# Substitutions in a minibinder against a DUF3489 domain-containing protein

The target was a DUF3489 domain-containing protein from Pseudomonadota.

Target sequence: MAKAKTRKPIAKKPVAKPKATASRADSKQAQLIKMLERPDGATIEEIVKKLVWQSHTVRGAIAGALKKRLKLKVVSAKIEGRGRVYRIAA

Starting binder sequence: PSPYERLKRLFIRLERKIKDEDVADEAIDRIFEKSDLTDEEAGNYEGYSEEEANQLINLVEEEIAKAEAQ

Every structure and binding effect described here was predicted by computation, not measured.

## Trial 1: I28F

I28, in the binder's second helix, rested against target R59. When I28F was modeled, the complex was stabilized. The phenylalanine kept the contact with R59 and also reached target H56 and G60. Glycine leaves a helix backbone exposed, and the broad ring probably covered that surface better than isoleucine. This variant became the template, the best design so far and the base for further substitutions.

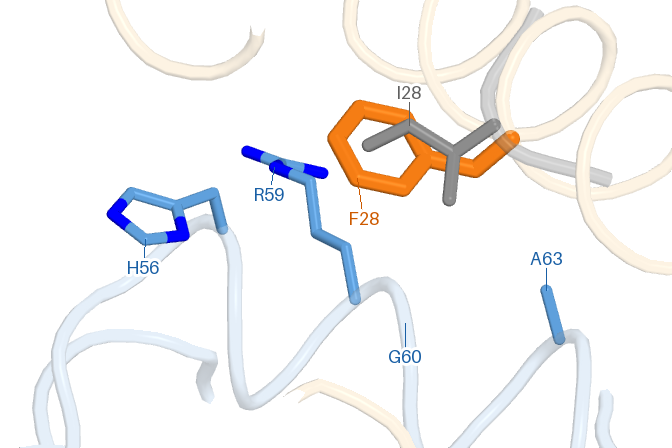
Binder I28F is shown with the old side chain in gray, the new one in orange, and target H56, R59, G60 and A63 in blue. Dashes in these pictures mark polar contacts in a single prediction; the text counts only contacts that most of the models share.

## Trial 2: E15M+F28I

E15, in the binder's first helix, hydrogen-bonded to target S55 and the H56 backbone and formed a salt bridge with R59, while binder F28 covered target H56, R59 and G60. The prediction was that E15M+F28I may render the binder far less potent at binding than the template. No reliable bound arrangement emerged. Restoring isoleucine presumably gave up the earlier gain, and methionine may have added to the damage. Neither substitution was kept.

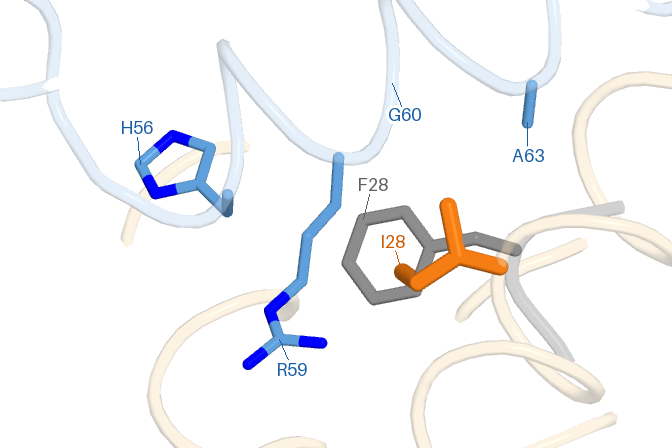
Binder F28I is shown with target H56, R59, G60 and A63.

## Trial 3: D22E

D22, early in the binder's second helix, formed a salt bridge with target R84. The D22E variant was predicted to bind more avidly than the template. E22 kept the bridge and also lay against R84, a fit that its extra methylene group probably allowed. The binder shifted, losing the salt bridge from its E21 to target R84 and backbone hydrogen bonds from its E33 and G43 to target K68 and T57. D22E was carried forward.

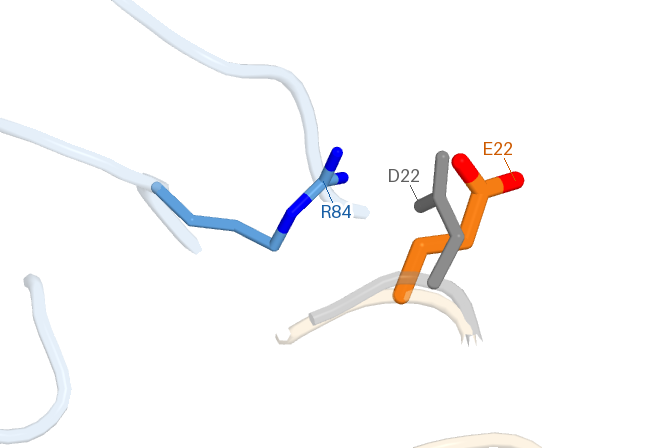
Binder D22E is shown with target R84, with the old binder laid onto the new pose.

## Trial 4: E21W+E33Y

In the binder's second helix, E21 paired with the charge of target R59 and leaned on R84, while E33 only grazed target K68. What E21W+E33Y produced in the model was weaker binding. W21 settled against target G83 and R84, and Y33 against target K68. Binder D25 gained a hydrogen bond to target S76, but F28 left target G60. That loss and the missing salt bridge may have outweighed the new contacts. The template stayed as it was.

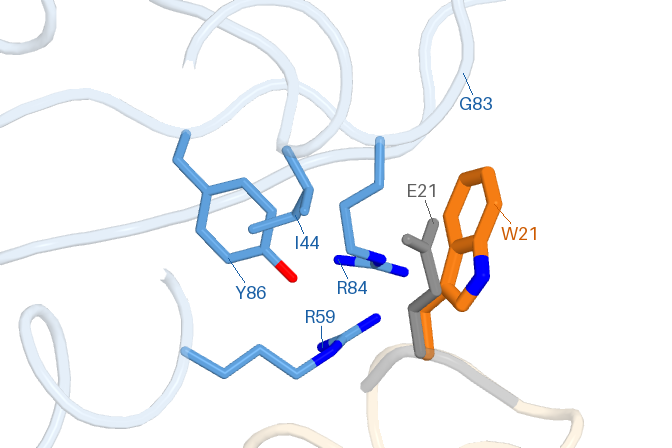
Binder E21W is shown with target I44, R59, G83, R84 and Y86.

## Trial 5: F28S

Binder F28 spanned target H56, R59 and G60. F28S was worth a look because it impaired predicted binding. Serine only brushed target R59 and A63, and the binder moved so that its E21 and A24, rather than E15, pressed against R59. A small polar side chain probably left bare the surface that the ring had covered. F28 was retained.

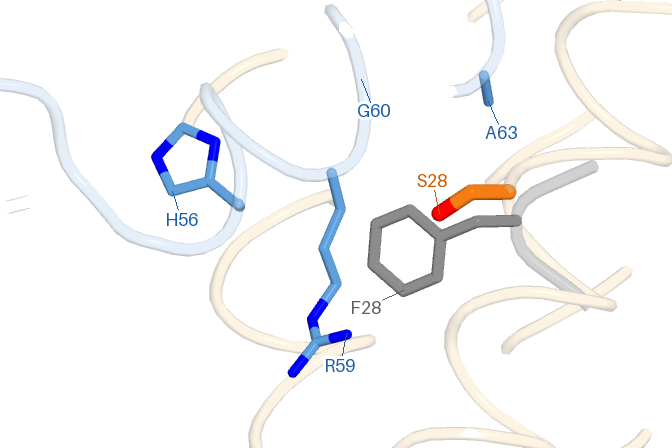
Binder F28S is shown with target H56, R59, G60 and A63.

## Trial 6: F28H+F32D

Binder F28 lay over target H56, R59 and G60. One helical turn away, F32 covered target G60, A63 and G64 and made a backbone hydrogen bond to K68. When F28H+F32D was modeled, the complex was destabilized. Both new residues kept their other partners but lost target G60, and the shifted binder also lost packing along its first helix.

D32 gained a hydrogen bond to the target G64 backbone, and binder D36 and D39 formed salt bridges with target K68 and R69. These polar contacts apparently could not replace the nonpolar cover, and the pair was discarded.

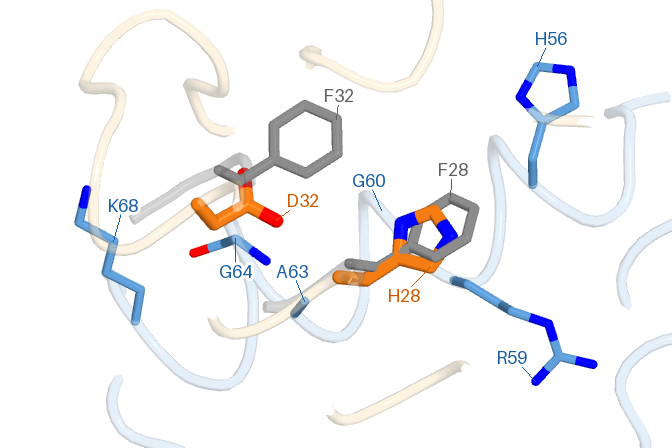
Binder F28H+F32D is shown with target H56, R59, G60, A63, G64 and K68, with the old binder laid onto the new pose.

## Trial 7: D36Q

D36, in the binder loop after the second helix, had no lasting contact with the target. The model suggested that D36Q may leave the binder about as potent at binding as the template. Glutamine just reached target K68, probably too lightly to matter, and was not adopted.

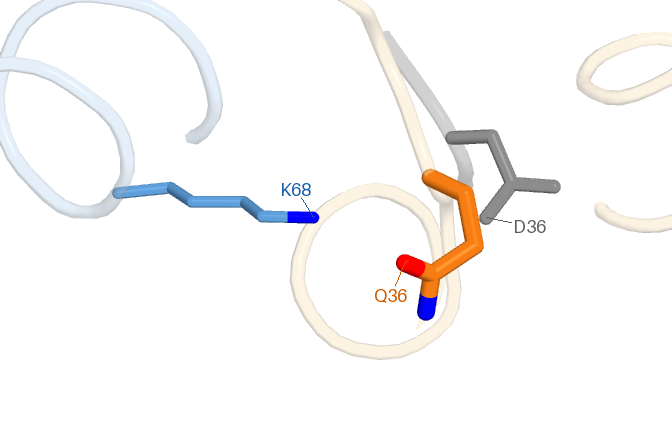
Binder D36Q is shown with target K68.

## Trial 8: E40D

Binder loop residue E40 made only glancing contact with target R69. The E40D variant was expected to bind about as well as the template. The shorter aspartate had no stable partner, while the binder shifted and its E41 met target Q29. Trading such peripheral contacts seemed to matter little, so E40 stayed.

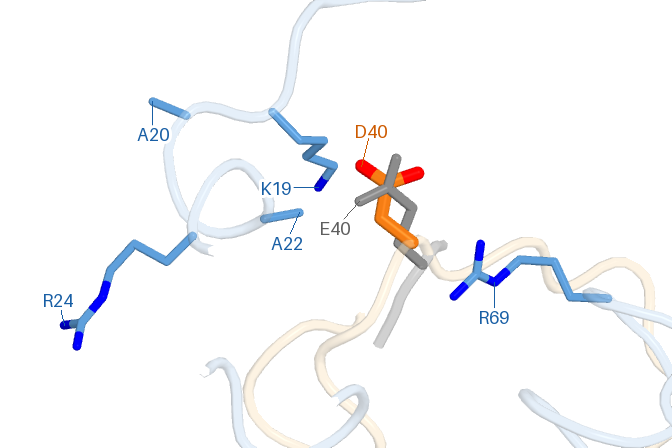
Binder E40D is shown with target K19, A20, A22, R24 and R69.

## Trial 9: F28E

The ring of binder F28 sat against target H56, R59 and G60. What F28E produced was far weaker predicted binding. The binder could not be placed on the target with confidence. Although glutamate might in principle pair with R59, it probably cost too much to remove the ring and strip water from a charge beside G60. The template kept F28.

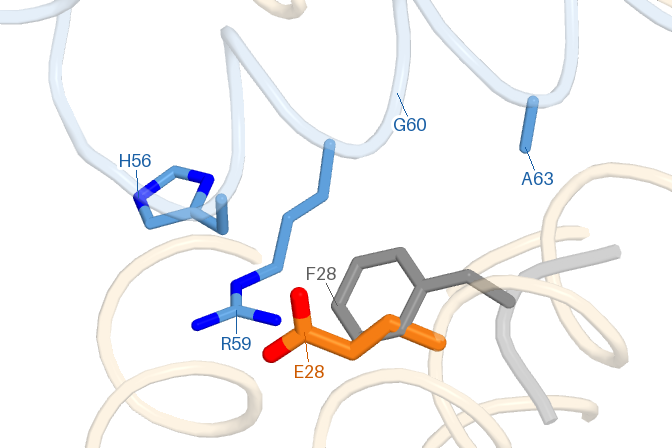
Binder F28E is shown with target H56, R59, G60 and A63.

## Trial 10: A42G

A42, in the binder loop, rested on target G64. A42G deserved a look because it improved computed binding. G42 skimmed target G60, A61, G64 and A65, and binder L37 gained a backbone hydrogen bond to target K68. Glycine lacks a methyl group and permits more backbone conformations, which may have let the loop settle more comfortably along the target helix. A42G joined the template.

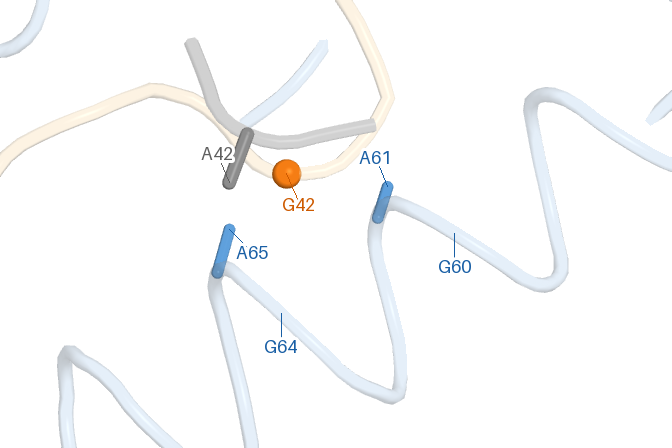
Binder A42G is shown with target G60, A61, G64 and A65.

## Trial 11: S35W+E40K

S35, at the end of the binder's second helix, hydrogen-bonded to target K68 through both side chain and backbone, and binder E40 now made a backbone hydrogen bond to target R69. When S35W+E40K was modeled, the complex became less stable. W35 kept only the backbone bond, and K40 scarcely reached R69.

Binder E33 took over from L37 in bonding to target K68, while binder K8 and E15 lost packing against target H56 and R59. The missing hydroxyl, the added bulk or a positive charge near R69 could each have been responsible. Both substitutions were dropped.

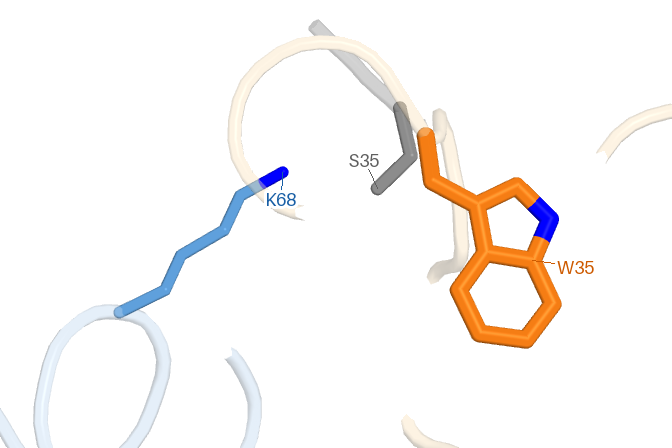
Binder S35W is shown with target K68.

## Trial 12: E41G

Binder loop residue E41 lightly touched target Q29, A65 and R69. By prediction, E41G left the binder about as potent at binding as the template. Glycine kept only a faint contact with Q29. The side-chain bond from binder S35 to target K68 and the backbone bond from binder E40 to target R69 disappeared, apparently at little net cost. The template was unchanged.

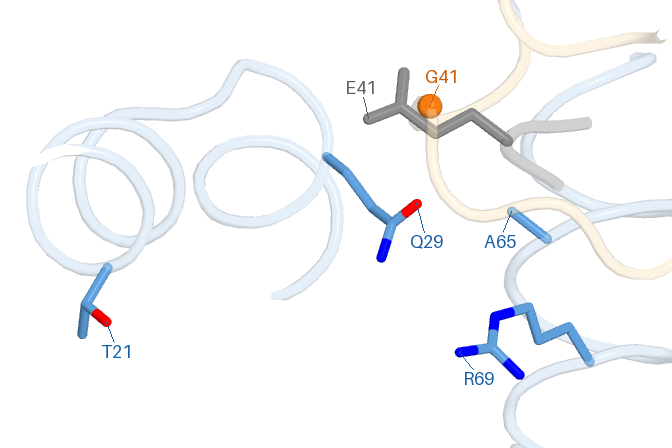
Binder E41G is shown with target T21, Q29, A65 and R69.

## Trial 13: D39F+E41G

In the binder loop, D39 grazed target R69, and E41 brushed target Q29, A65 and R69. The D39F+E41G variant was predicted to bind more avidly than the template. F39 spread across target T57, G60, A61, G64 and A65, and its backbone hydrogen-bonded to that of G64. G41 had no lasting contact.

The binder shifted, exchanging the hydrogen bonds from its F32 and S35 to target K68 for a salt bridge from D36, while its T38 met target R69. Since E41G alone had been neutral, the gain probably came from F39, whose ring suited a patch of small residues. Both substitutions were carried forward.

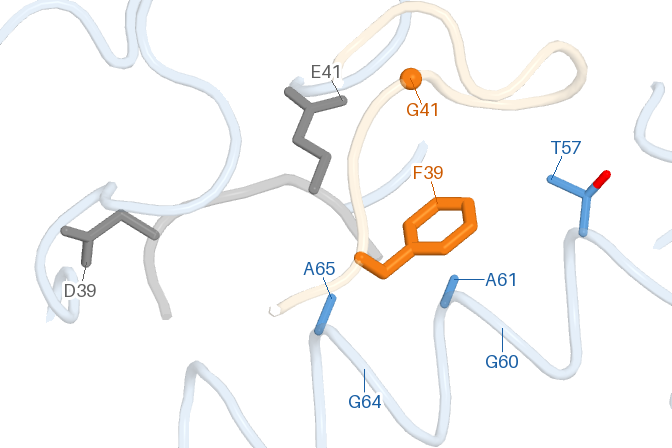
Binder D39F+E41G is shown with target T57, G60, A61, G64 and A65, with the old binder laid onto the new pose.

## Trial 14: G47Y

G47, farther along the binder loop, had no stable partner on the target. What G47Y produced in the model was essentially unaltered binding. Binder E33 gained a salt bridge with target K68, but the tyrosine found no lasting contact, which likely explains why its bulk added nothing. It was not kept.

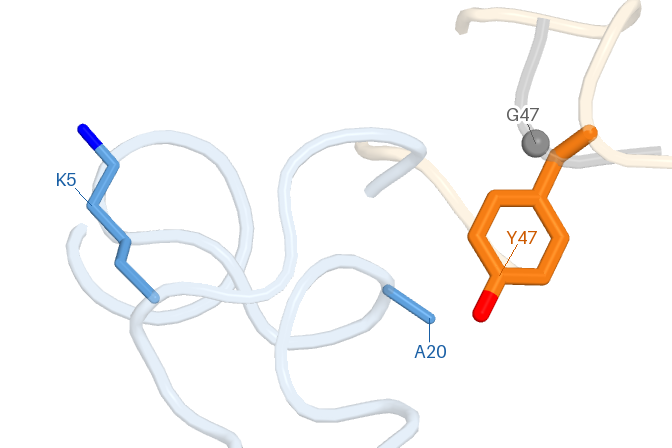
Binder G47Y is shown with target K5 and A20.

## Trial 15: A24L+D36G

A24, in the binder's second helix, did not consistently reach the target, while binder D36 formed a salt bridge with target K68. A24L+D36G merited a look because it improved predicted binding. L24 lay against target R59, and G36 only skimmed target K68. Leucine may have covered the hydrocarbon part of the arginine, or glycine may have relaxed the loop, but neither was tested alone. Both entered the template.

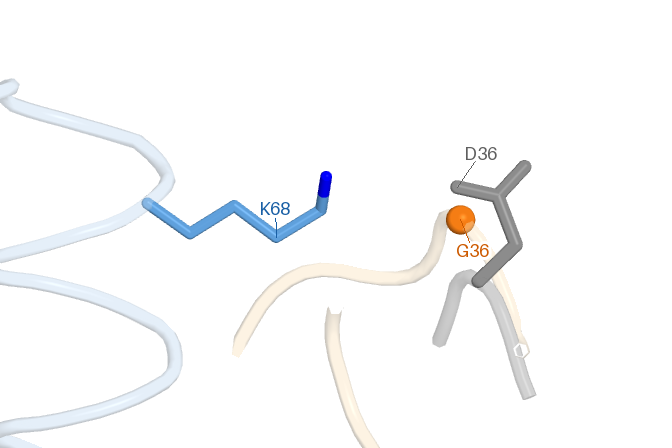
Binder D36G is shown with target K68.

## Trial 16: E15G+E21D

Binder E15 hydrogen-bonded to target S55 and the H56 backbone, binder E21 leaned on target R84, and both formed salt bridges with target R59. When E15G+E21D was modeled, the stability of the complex was largely unaffected. G15 lost the glutamate's contacts, D21 preserved those of E21, and binder F28 regained packing against target H56. E15 thus seemed dispensable here, perhaps because other acidic residues still engaged R59. The template was retained.

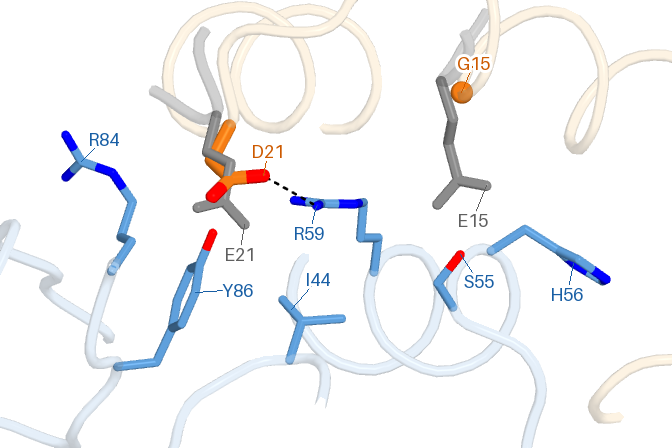
Binder E15G+E21D is shown with target I44, S55, H56, R59, R84 and Y86.

## Trial 17: Y48L

Binder loop residue Y48 had no persistent contact with the target. The computation indicated that Y48L may render the binder far less potent at binding than the template. Leucine made no lasting contact either, yet binder F39 lost its packing against target G60 and A61 and its backbone bond to G64. New contacts from binder F28 to target H56 and from binder E40 to target R69 did not compensate. Y48 may have supported the loop shape that positioned F39, and it was kept.

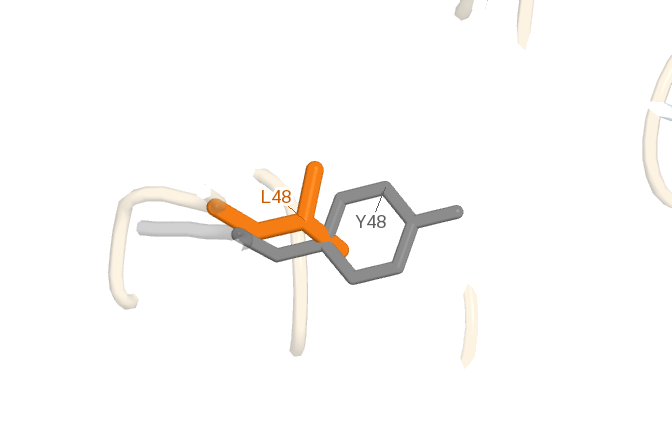
Binder Y48L is shown with no target residue near enough to be drawn.

## Trial 18: G36S+E46S

In the binder loop, G36 lightly touched target K68, and E46 had no regular partner on the target. The G36S+E46S variant was predicted to bind less avidly than the template. Contacts at the substituted positions were unchanged and did not explain the result. Binder F32 and L37 gained backbone hydrogen bonds to target K68, but F39 lost its bond to target G64, suggesting a less favorable loop shape. Neither substitution was adopted.

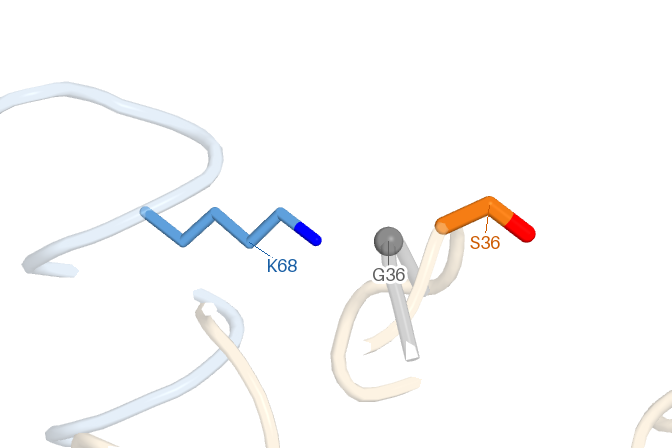
Binder G36S is shown with target K68.

## The final design: D22E+A24L+I28F+D36G+D39F+E41G+A42G

The best design was the template established in trial 15. It was predicted to bind far better than the starting binder, and its interface was modeled with confidence.

Final binder sequence: PSPYERLKRLFIRLERKIKDEEVLDEAFDRIFEKSGLTFEGGGNYEGYSEEEANQLINLVEEEIAKAEAQ

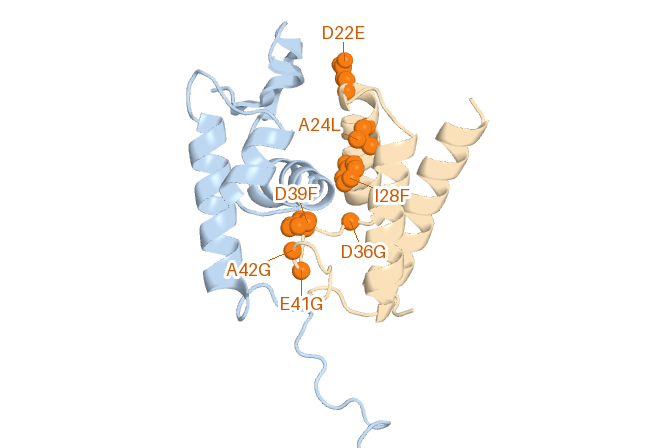
The final complex is shown with the target in pale blue, the binder in pale orange, and side chains that differ from the start as orange spheres.

## What this target wants from a binder

The predictions favored aromatic cover over the small residues of the target helix, G60, A61, A63, G64 and A65, supplied by binder F28, F32 and F39. The evidence was clearest at position 28, where phenylalanine outperformed isoleucine and serine, and glutamate fared far worse. Binder F11, I12 and Y45 lay against the neighboring target H56, though they were never varied.

Around this patch, the favored design met the target's positive charges with acidic side chains. Binder E15, E21 and D25 paired with target R59, binder E22 with target R84, and binder D29 with target K67. Glutamate did better than aspartate at position 22, and binder L24 added nonpolar contact with R59.

In the binder loop, the predictions favored glycine at 42, possibly glycine at 36, and tyrosine at 48 despite its lack of direct contact. They argued against making the central aromatic positions small or charged, and against loop changes that disturbed F39. Less certainly, since those substitutions came in pairs, they also disfavored replacing the polar contacts of binder E21 and S35 with bulky rings.